The target is a type II toxin-antitoxin system PemK/MazF family toxin from Xanthobacter.

Target sequence: MSTNPLMPGRIVHYVLPETNPRAGEIRPAIIVRVNTGLDHPGLGGLCNLKVVTDGPNDDFLPDLWVGSVPFSEQPEPGCWSWPRPVGLERPRS

Starting minibinder sequence: GMSPEERRRALFRELQAVEQRILRGISPELVREARALAVEIAGDDPELLAAVERSVRDTIAEARRRQ

A model of the two together, with the target as the first chain:
Amino acid sequence: MSTNPLMPGRIVHYVLPETNPRAGEIRPAIIVRVNTGLDHPGLGGLCNLKVVTDGPNDDFLPDLWVGSVPFSEQPEPGCWSWPRPVGLERPRS
Amino acid sequence: GMSPEERRRALFRELQAVEQRILRGISPELVREARALAVEIAGDDPELLAAVERSVRDTIAEARRRQ
Repeated sequence: MSTNPLMPGRIVHYVLPETNPRAGEIRPAIIVRVNTGLDHPGLGGLCNLKVVTDGPNDDFLPDLWVGSVPFSEQPEPGCWSWPRPVGLERPRS
Repeated sequence: GMSPEERRRALFRELQAVEQRILRGISPELVREARALAVEIAGDDPELLAAVERSVRDTIAEARRRQ
């Protein structure tokens, strides 16, 4: 994803981790710090995020600070990904 | 049977879980666990270690603020 500059302030997708009751669901998040660039050979795109919670669907929790979030091309629990439009072949359930 | 990439991602998920526990109540045991995971995640990559340790340090600071 070299065409998307990685920088604080980017709105990204964060997949709720296995420790969350709604693991696997996607929340919007804001990158607040970049710790490694996307090209880092060990684990690229390590960022701190402010994750926007979804009111009653997140037990009315305020936004979440989450550190050490790696980049993933595909949505994976505990990772962030560039936002993708919803595909027509995967309708809402 | 995890690939090396899947293993590193699993370790990051463990670190995230420990960090969430720290945010709910910091303890020396949880801090040691988080730092051990940071070392395991980084392997022999000092730049990655520094980045992950910074994240652990930031989590500790946020946990102390919440107290």

All structures and outcomes described here are computed from models of the interface rather than measured.

## Round 1: Position 13

The first substitution is R to Y at position 13, in the binder's first helix, where the arginine only grazes target P77. Predicted affinity is essentially unchanged, and the starting design remains the incumbent, the best design so far.

The tyrosine forms a hydrogen bond to the backbone of target P77. Elsewhere, binder E47 gains a hydrogen bond to target H40, while binder R8 loses its packing against target L43. These gains and losses may simply offset one another.

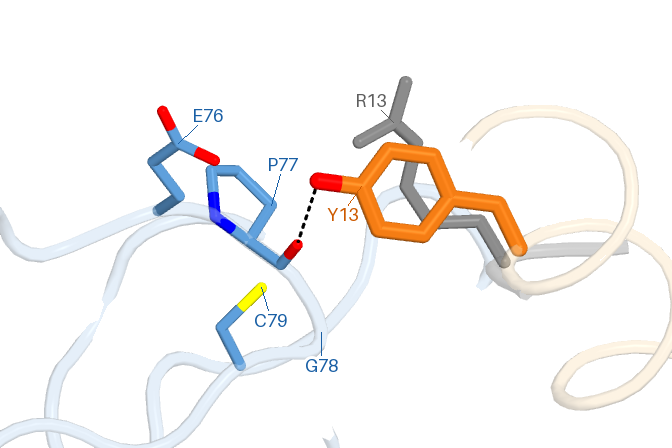
R to Y at position 13, with the old side chain in gray, the new one in orange, and target E76, P77, G78 and C79 in blue. Throughout, dashed lines are the polar contacts of just the one model drawn; the text goes by what most predictions agree on, which may be fewer bonds.

## Round 2: Positions 23 and 55

This round combines L to V at position 23 with S to A at position 55. Binder L23 brushes target W65, and binder S55, in the third helix, rests against target S68 and hydrogen-bonds to its side chain and backbone. Predicted affinity rises, and both substitutions pass into the new incumbent.

V23 keeps the same faint contact, and A55 still lies against target S68 without the hydrogen bonds. Binder L15 now also meets that serine, while binder Q16 gains a hydrogen bond to target Y14 and contact with target V66. Smaller side chains may let the first helix settle closer, though neither substitution can be credited alone.

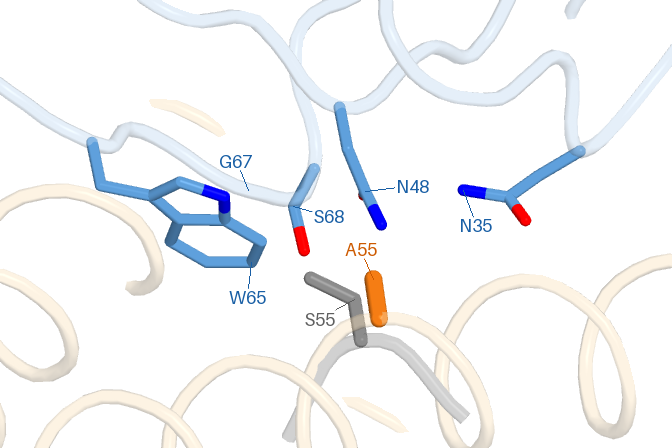
S to A at position 55, with target N35, N48, W65, G67 and S68.

## Round 3: Position 40

Next comes E to Q at position 40, a site in the second helix with no lasting contact with the target. The result is a rise in predicted affinity, so Q40 is carried forward.

The glutamine makes no steady contact either. It removes a negative charge while keeping nearly the same shape, but the contacts do not explain the gain.

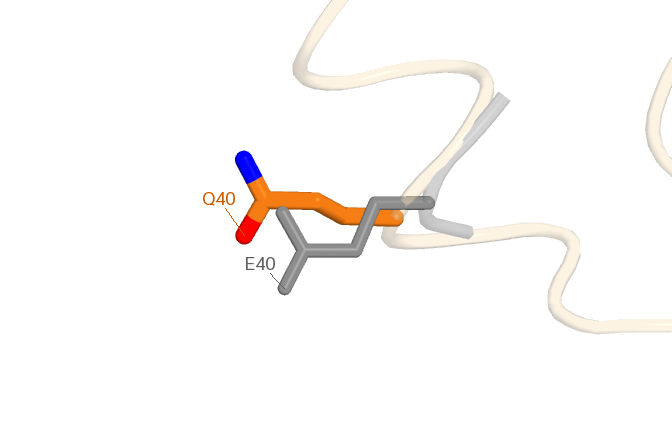
E to Q at position 40, with no target residue near enough to be drawn.

## Round 4: Positions 19 and 51

The substitutions are E to Y at position 19 and A to I at position 51. Binder E19 lies against target G67 and hydrogen-bonds to target S68, while binder A51 sits on target N35. Predicted affinity falls sharply, and the incumbent stays.

Y19 only skims target V66 and G67, and I51 remains on target N35. The first helix finds new contacts with target T19, V69 and C79 but loses those gained in round 2. The bulkier pair probably shifts this helix, besides removing the glutamate's hydrogen bond.

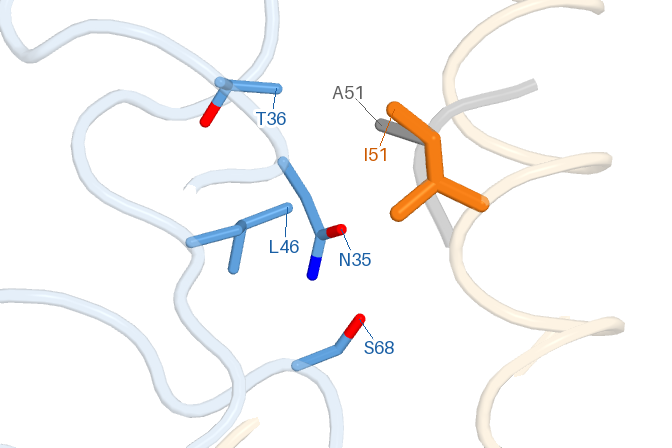
A to I at position 51, with target N35, T36, L46 and S68.

## Round 5: Position 8

Binder R8 hydrogen-bonds to the backbone of target G42 and leans on target L43. With the substitution R to S at position 8, predicted affinity falls steeply, so the arginine is retained.

The variant cannot be placed reliably on the target. Arginine offers a long aliphatic stem for packing and a tip rich in hydrogen-bond donors, and serine is probably too short to reach this target loop in either role.

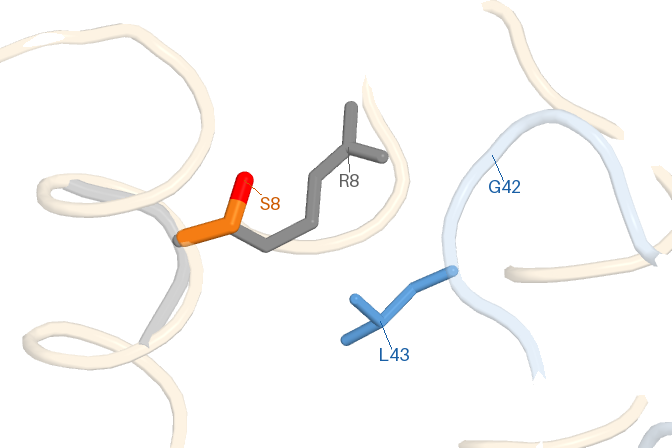
R to S at position 8, with the variant laid onto the earlier design's pose beside target G42 and L43.

## Round 6: Positions 19 and 51 again

Here E to L at position 19 accompanies A to N at position 51. The original glutamate contacts target G67 and S68, and the alanine contacts target N35. A large fall in predicted affinity follows, and neither substitution is kept.

No dependable binding arrangement emerges, so the new contacts are unknown. Leucine cannot replace the hydrogen bond to target S68, and asparagine needs more room than alanine. Either could be responsible.

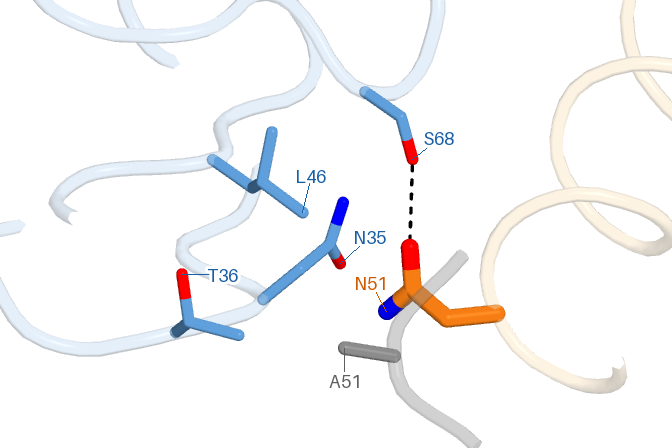
A to N at position 51, with target N35, T36, L46 and S68.

## Round 7: Positions 9 and 16

The first helix receives R to N at position 9 and Q to N at position 16. Binder R9 lightly contacts target F71, S72, E76 and C79. Binder Q16 hydrogen-bonds to target Y14 and the backbones of target S68 and G78, and lies against target V66 and G78. Predicted affinity falls far below that of the incumbent, which stands.

The variant's position on the target is uncertain. Asparagine keeps glutamine's amide but is one methylene shorter, which may put those hydrogen-bond partners out of reach. Losing the arginine could also contribute.

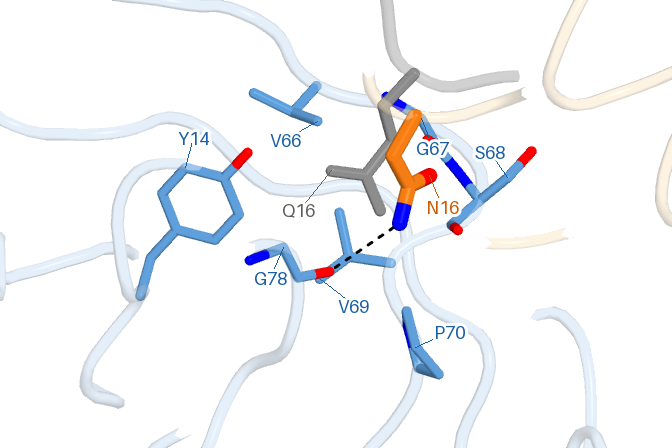
Q to N at position 16, with target Y14, V66, S68 and G78 among the residues drawn.

## Round 8: Positions 20 and 62

This round pairs Q to E at position 20 with E to D at position 62. Both original residues meet target W65, the glutamine by a hydrogen bond to its backbone and the glutamate by packing. Predicted affinity falls markedly, and the pair is set aside.

D62 still touches the tryptophan, but E20 loses the hydrogen bond and only grazes target P17, T19 and N20. Binder R8 and L48 gain contact with target G42, while binder R13, L15 and Q16 each lose an interaction. This suggests a less favorable seating of the first helix, without showing which substitution causes it.

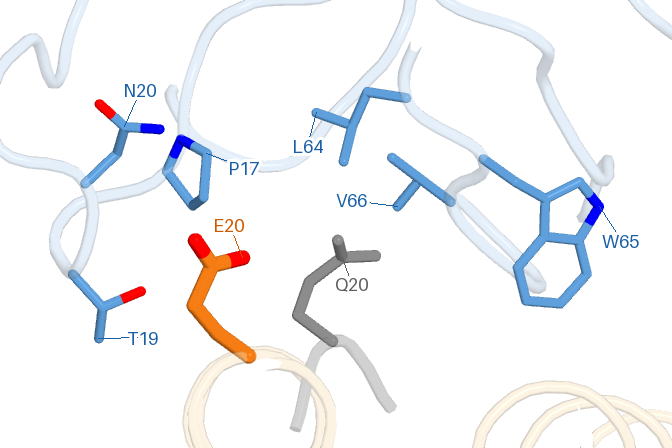
Q to E at position 20, with target P17, T19, N20, L64, W65 and V66.

## Round 9: Positions 9 and 62

The substitutions are R to P at position 9 and E to A at position 62. The arginine skims the target around F71 and E76, and the glutamate rests on target W65. There is a steep fall in predicted affinity, leaving the incumbent in place.

The modelled complex is too uncertain to reveal contacts. Proline lacks a backbone amide hydrogen and may distort the first helix, while alanine offers little surface to the tryptophan.

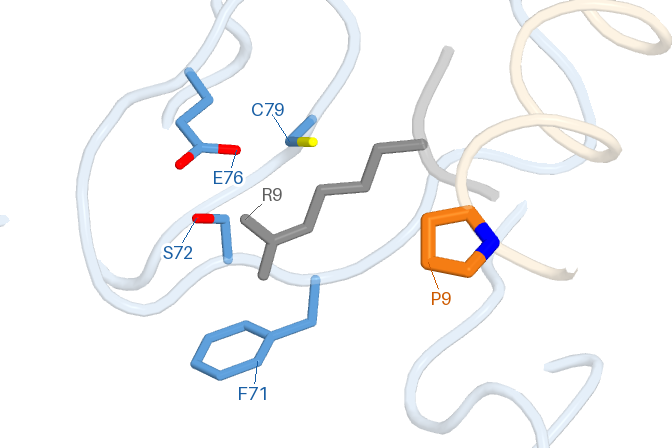
R to P at position 9, with target F71, S72, E76 and C79.

## Round 10: Positions 51 and 58

In the third helix, A to R at position 51 is combined with D to N at position 58. Binder A51 sits on target N35, and binder D58 forms a salt bridge with target R33 and a hydrogen bond with target N48. Predicted affinity falls heavily, and both original residues stay.

The variant finds no well-defined placement. Together the substitutions remove a negative partner for target R33 and add a bulky positive side chain on the same helix face, so both charge and crowding are plausible causes.

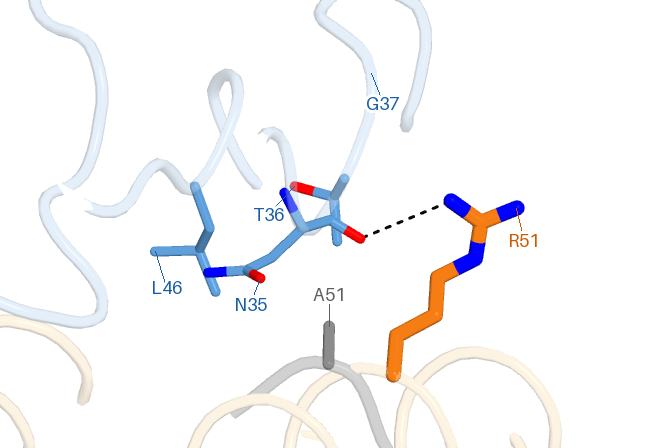
A to R at position 51, with target N35, T36, G37 and L46.

## Round 11: Positions 13 and 48

This round makes R to K at position 13 and L to I at position 48. In the incumbent, R13 lies along target P77 and G78, and L48 meets target L43. Predicted affinity holds about level, and the incumbent is unchanged.

K13 contacts target P17, E18 and P77, forming a salt bridge with the glutamate, and I48 reaches both H40 and L43 of the target. However, binder D45 and E47 lose their interactions with target H40, and binder R66 approaches the similarly charged target K50. These costs appear to cancel the new contacts.

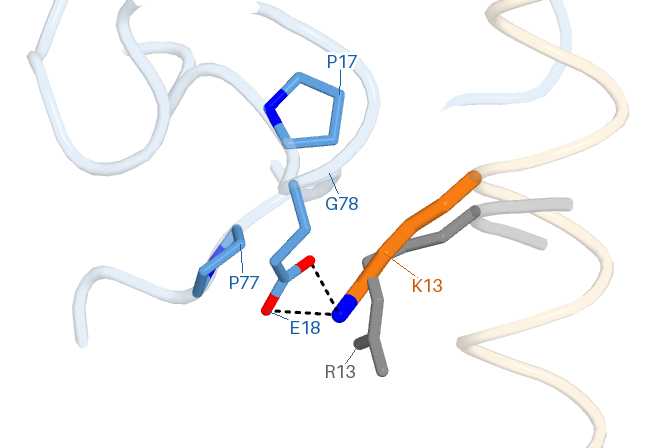
R to K at position 13, with target P17, E18, P77 and G78.

## Round 12: Positions 26 and 54

Here I to V at position 26 is joined by R to Q at position 54. Binder I26 lies in a loop without steady target contact. Binder R54 hydrogen-bonds to the side chain and backbone of target N35 and presses against target R33, another positive residue. Predicted affinity rises, and this variant becomes the incumbent.

V26 likewise has no steady contact, and Q54 only brushes target R33. Relief of charge repulsion plausibly outweighs the lost hydrogen bonds, although a contribution from the valine cannot be excluded.

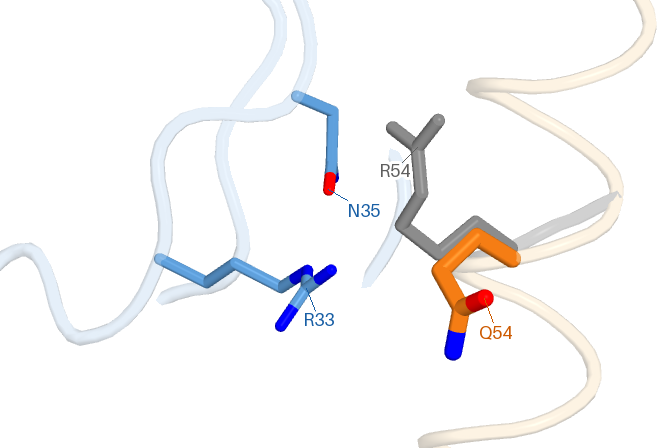
R to Q at position 54, with target R33 and N35.

## Round 13: Positions 47 and 66

The substitutions, at opposite ends of the third helix, are E to N at position 47 and R to K at position 66. Binder E47 rests on target H40, and binder R66 forms a salt bridge with target D63 while lying near target K50. Predicted affinity falls by a wide margin, so neither is adopted.

Neither new residue keeps a steady contact. Binder R13 trades target P77 for a salt bridge with target E76, and binder D58 gains contact with target W65. Meanwhile, binder R8 loses its hydrogen bond to target G42, and binder L15 leaves target S68. Loosening both ends of the third helix may disturb the fit of the first as well.

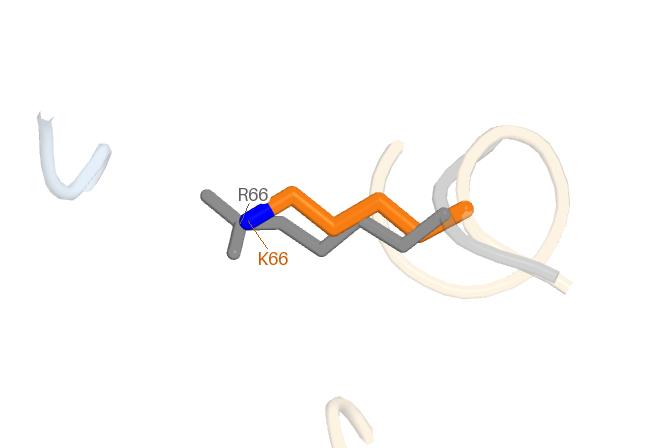
R to K at position 66, with the old binder laid onto the new pose and no target residue near enough to be drawn.

## Round 14: Positions 12 and 20

This round combines F to I at position 12 with Q to E at position 20. Binder F12 spreads across target L43, L46, S68 and P70, and binder Q20 hydrogen-bonds to the backbone of target W65. With this pair, predicted affinity rises, and both enter the incumbent.

I12 keeps the hydrophobic contacts with target L43 and P70, and E20 hydrogen-bonds to target T19. Binder R8 and Q54 settle against target G42 and R33, respectively, although binder R13 loses target P77 and binder Q16 loses target Y14 and V66. E20 also appears in round 8, with the opposite outcome, so its effect may depend on the surrounding sequence. Perhaps the smaller isoleucine lets the helix sit where the glutamate can engage the threonine.

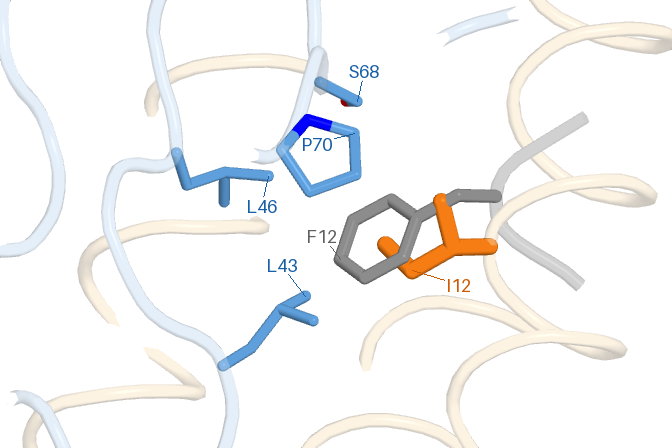
F to I at position 12, with target L43, L46, S68 and P70.

## Round 15: Positions 52 and 54

The substitutions are V to Y at position 52 and Q to R at position 54. Binder V52 only just reaches target L46, and binder Q54 lies against target R33. Predicted affinity falls sharply, and the incumbent is retained.

Y52 contacts target L43, L46 and S68, but R54 returns a positive charge to the vicinity of target R33. Binder Q16 loses its hydrogen bond to the backbone of target S68, and binder R8 its packing against target G42. Renewed repulsion would agree with round 12, and the large ring may also displace the first helix.

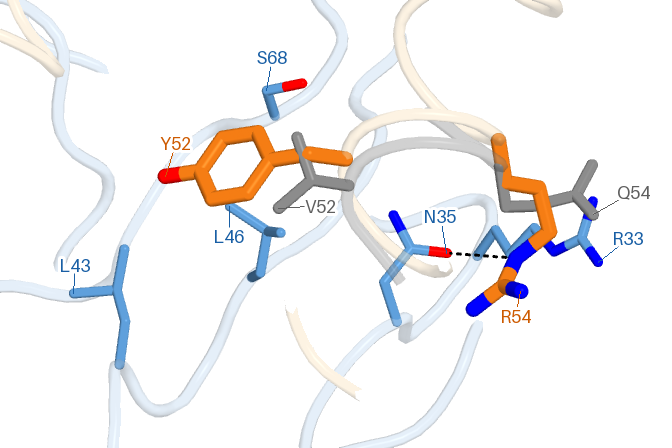
V to Y at position 52 and Q to R at position 54, with target R33, N35, L43, L46 and S68.

## Round 16: Positions 16 and 19

Here Q to H at position 16 is paired with E to L at position 19. Binder Q16 hydrogen-bonds to the backbones of target S68 and G78, and binder E19 to the serine's side chain. Predicted affinity shows a large fall, and the pair is discarded.

No trustworthy model of the complex results. A rigid histidine ring may not reproduce glutamine's bonding geometry, and leucine's side chain cannot form hydrogen bonds. Every replacement of binder E19 accompanies a large fall, though always alongside another substitution.

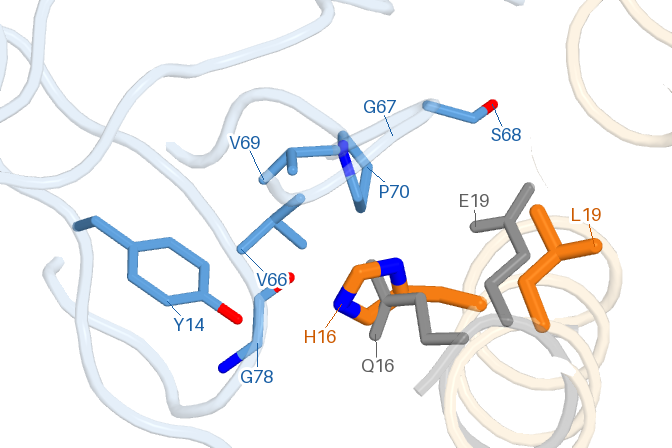
Q to H at position 16 and E to L at position 19, with target Y14, V66 through P70, and G78.

## Round 17: Position 51

The substitution A to I at position 51 is now made alone, replacing the methyl group that sits on target N35. Predicted affinity falls steeply, so the alanine stays.

I51 touches both N35 and T36 of the target, but binder D45 and E47 lose their hold on target H40, and binder Q54 no longer rests on target R33. The branched side chain probably wedges this part of the binder away from the target. Limited room would also fit the results with isoleucine, asparagine and arginine in rounds 4, 6 and 10.

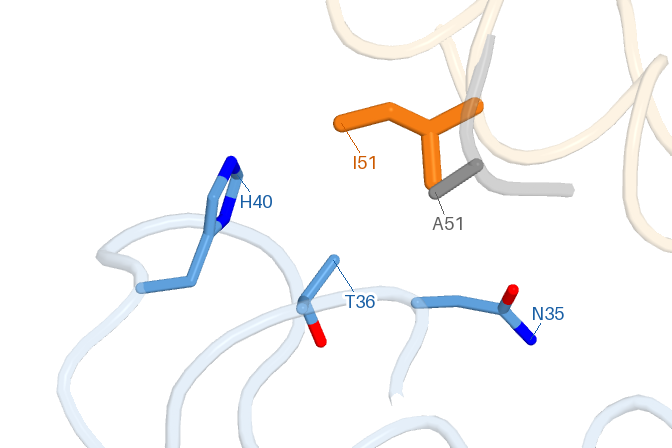
A to I at position 51, with target N35, T36 and H40.

## The final design and what the target favors

The incumbent from round 14 is the best design overall, with predicted affinity far above that of the start. It carries the new residues I12, E20, V23, V26, Q40, Q54 and A55.

Final sequence: GMSPEERRRALIRELQAVEERIVRGVSPELVREARALAVQIAGDDPELLAAVEQAVRDTIAEARRRQ

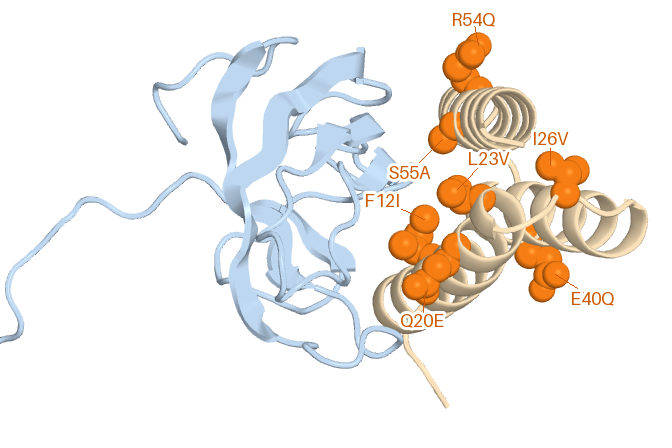
The final complex, with the target in pale blue, the binder in pale orange, and side chains that differ from the start as orange spheres.

The final interface is confidently predicted and rests mainly on the binder's first and third helices. On the first, the predictions favor a long arginine at position 8 to reach target G42 and L43, and a hydrophobic residue at position 12 against target L43 and P70. They also favor keeping Q16 and E19, which hydrogen-bond to target S68 while binder L15 lies against it. Binder R9 pairs with target E76, and binder E20 bonds to target T19.

In and just before the third helix, the favored design holds target H40 with binder D45 and E47, and target L43 with binder L48. Small side chains suit positions 51 and 55. Beside target R33, the predictions favor a neutral residue at position 54 and an acidic one at position 58. Further along, binder E62 rests on target W65 and binder R66 pairs with target D63.

Single substitutions give the clearest predicted warnings, against shortening binder R8 or enlarging binder A51. Paired substitutions suggest also avoiding positive charge near target R33, proline in the first helix, and loss of the hydrogen bonds from positions 16 and 19. Overall, the predictions favor side chains that let both helices settle together over larger ones that add local contacts at their neighbors' expense.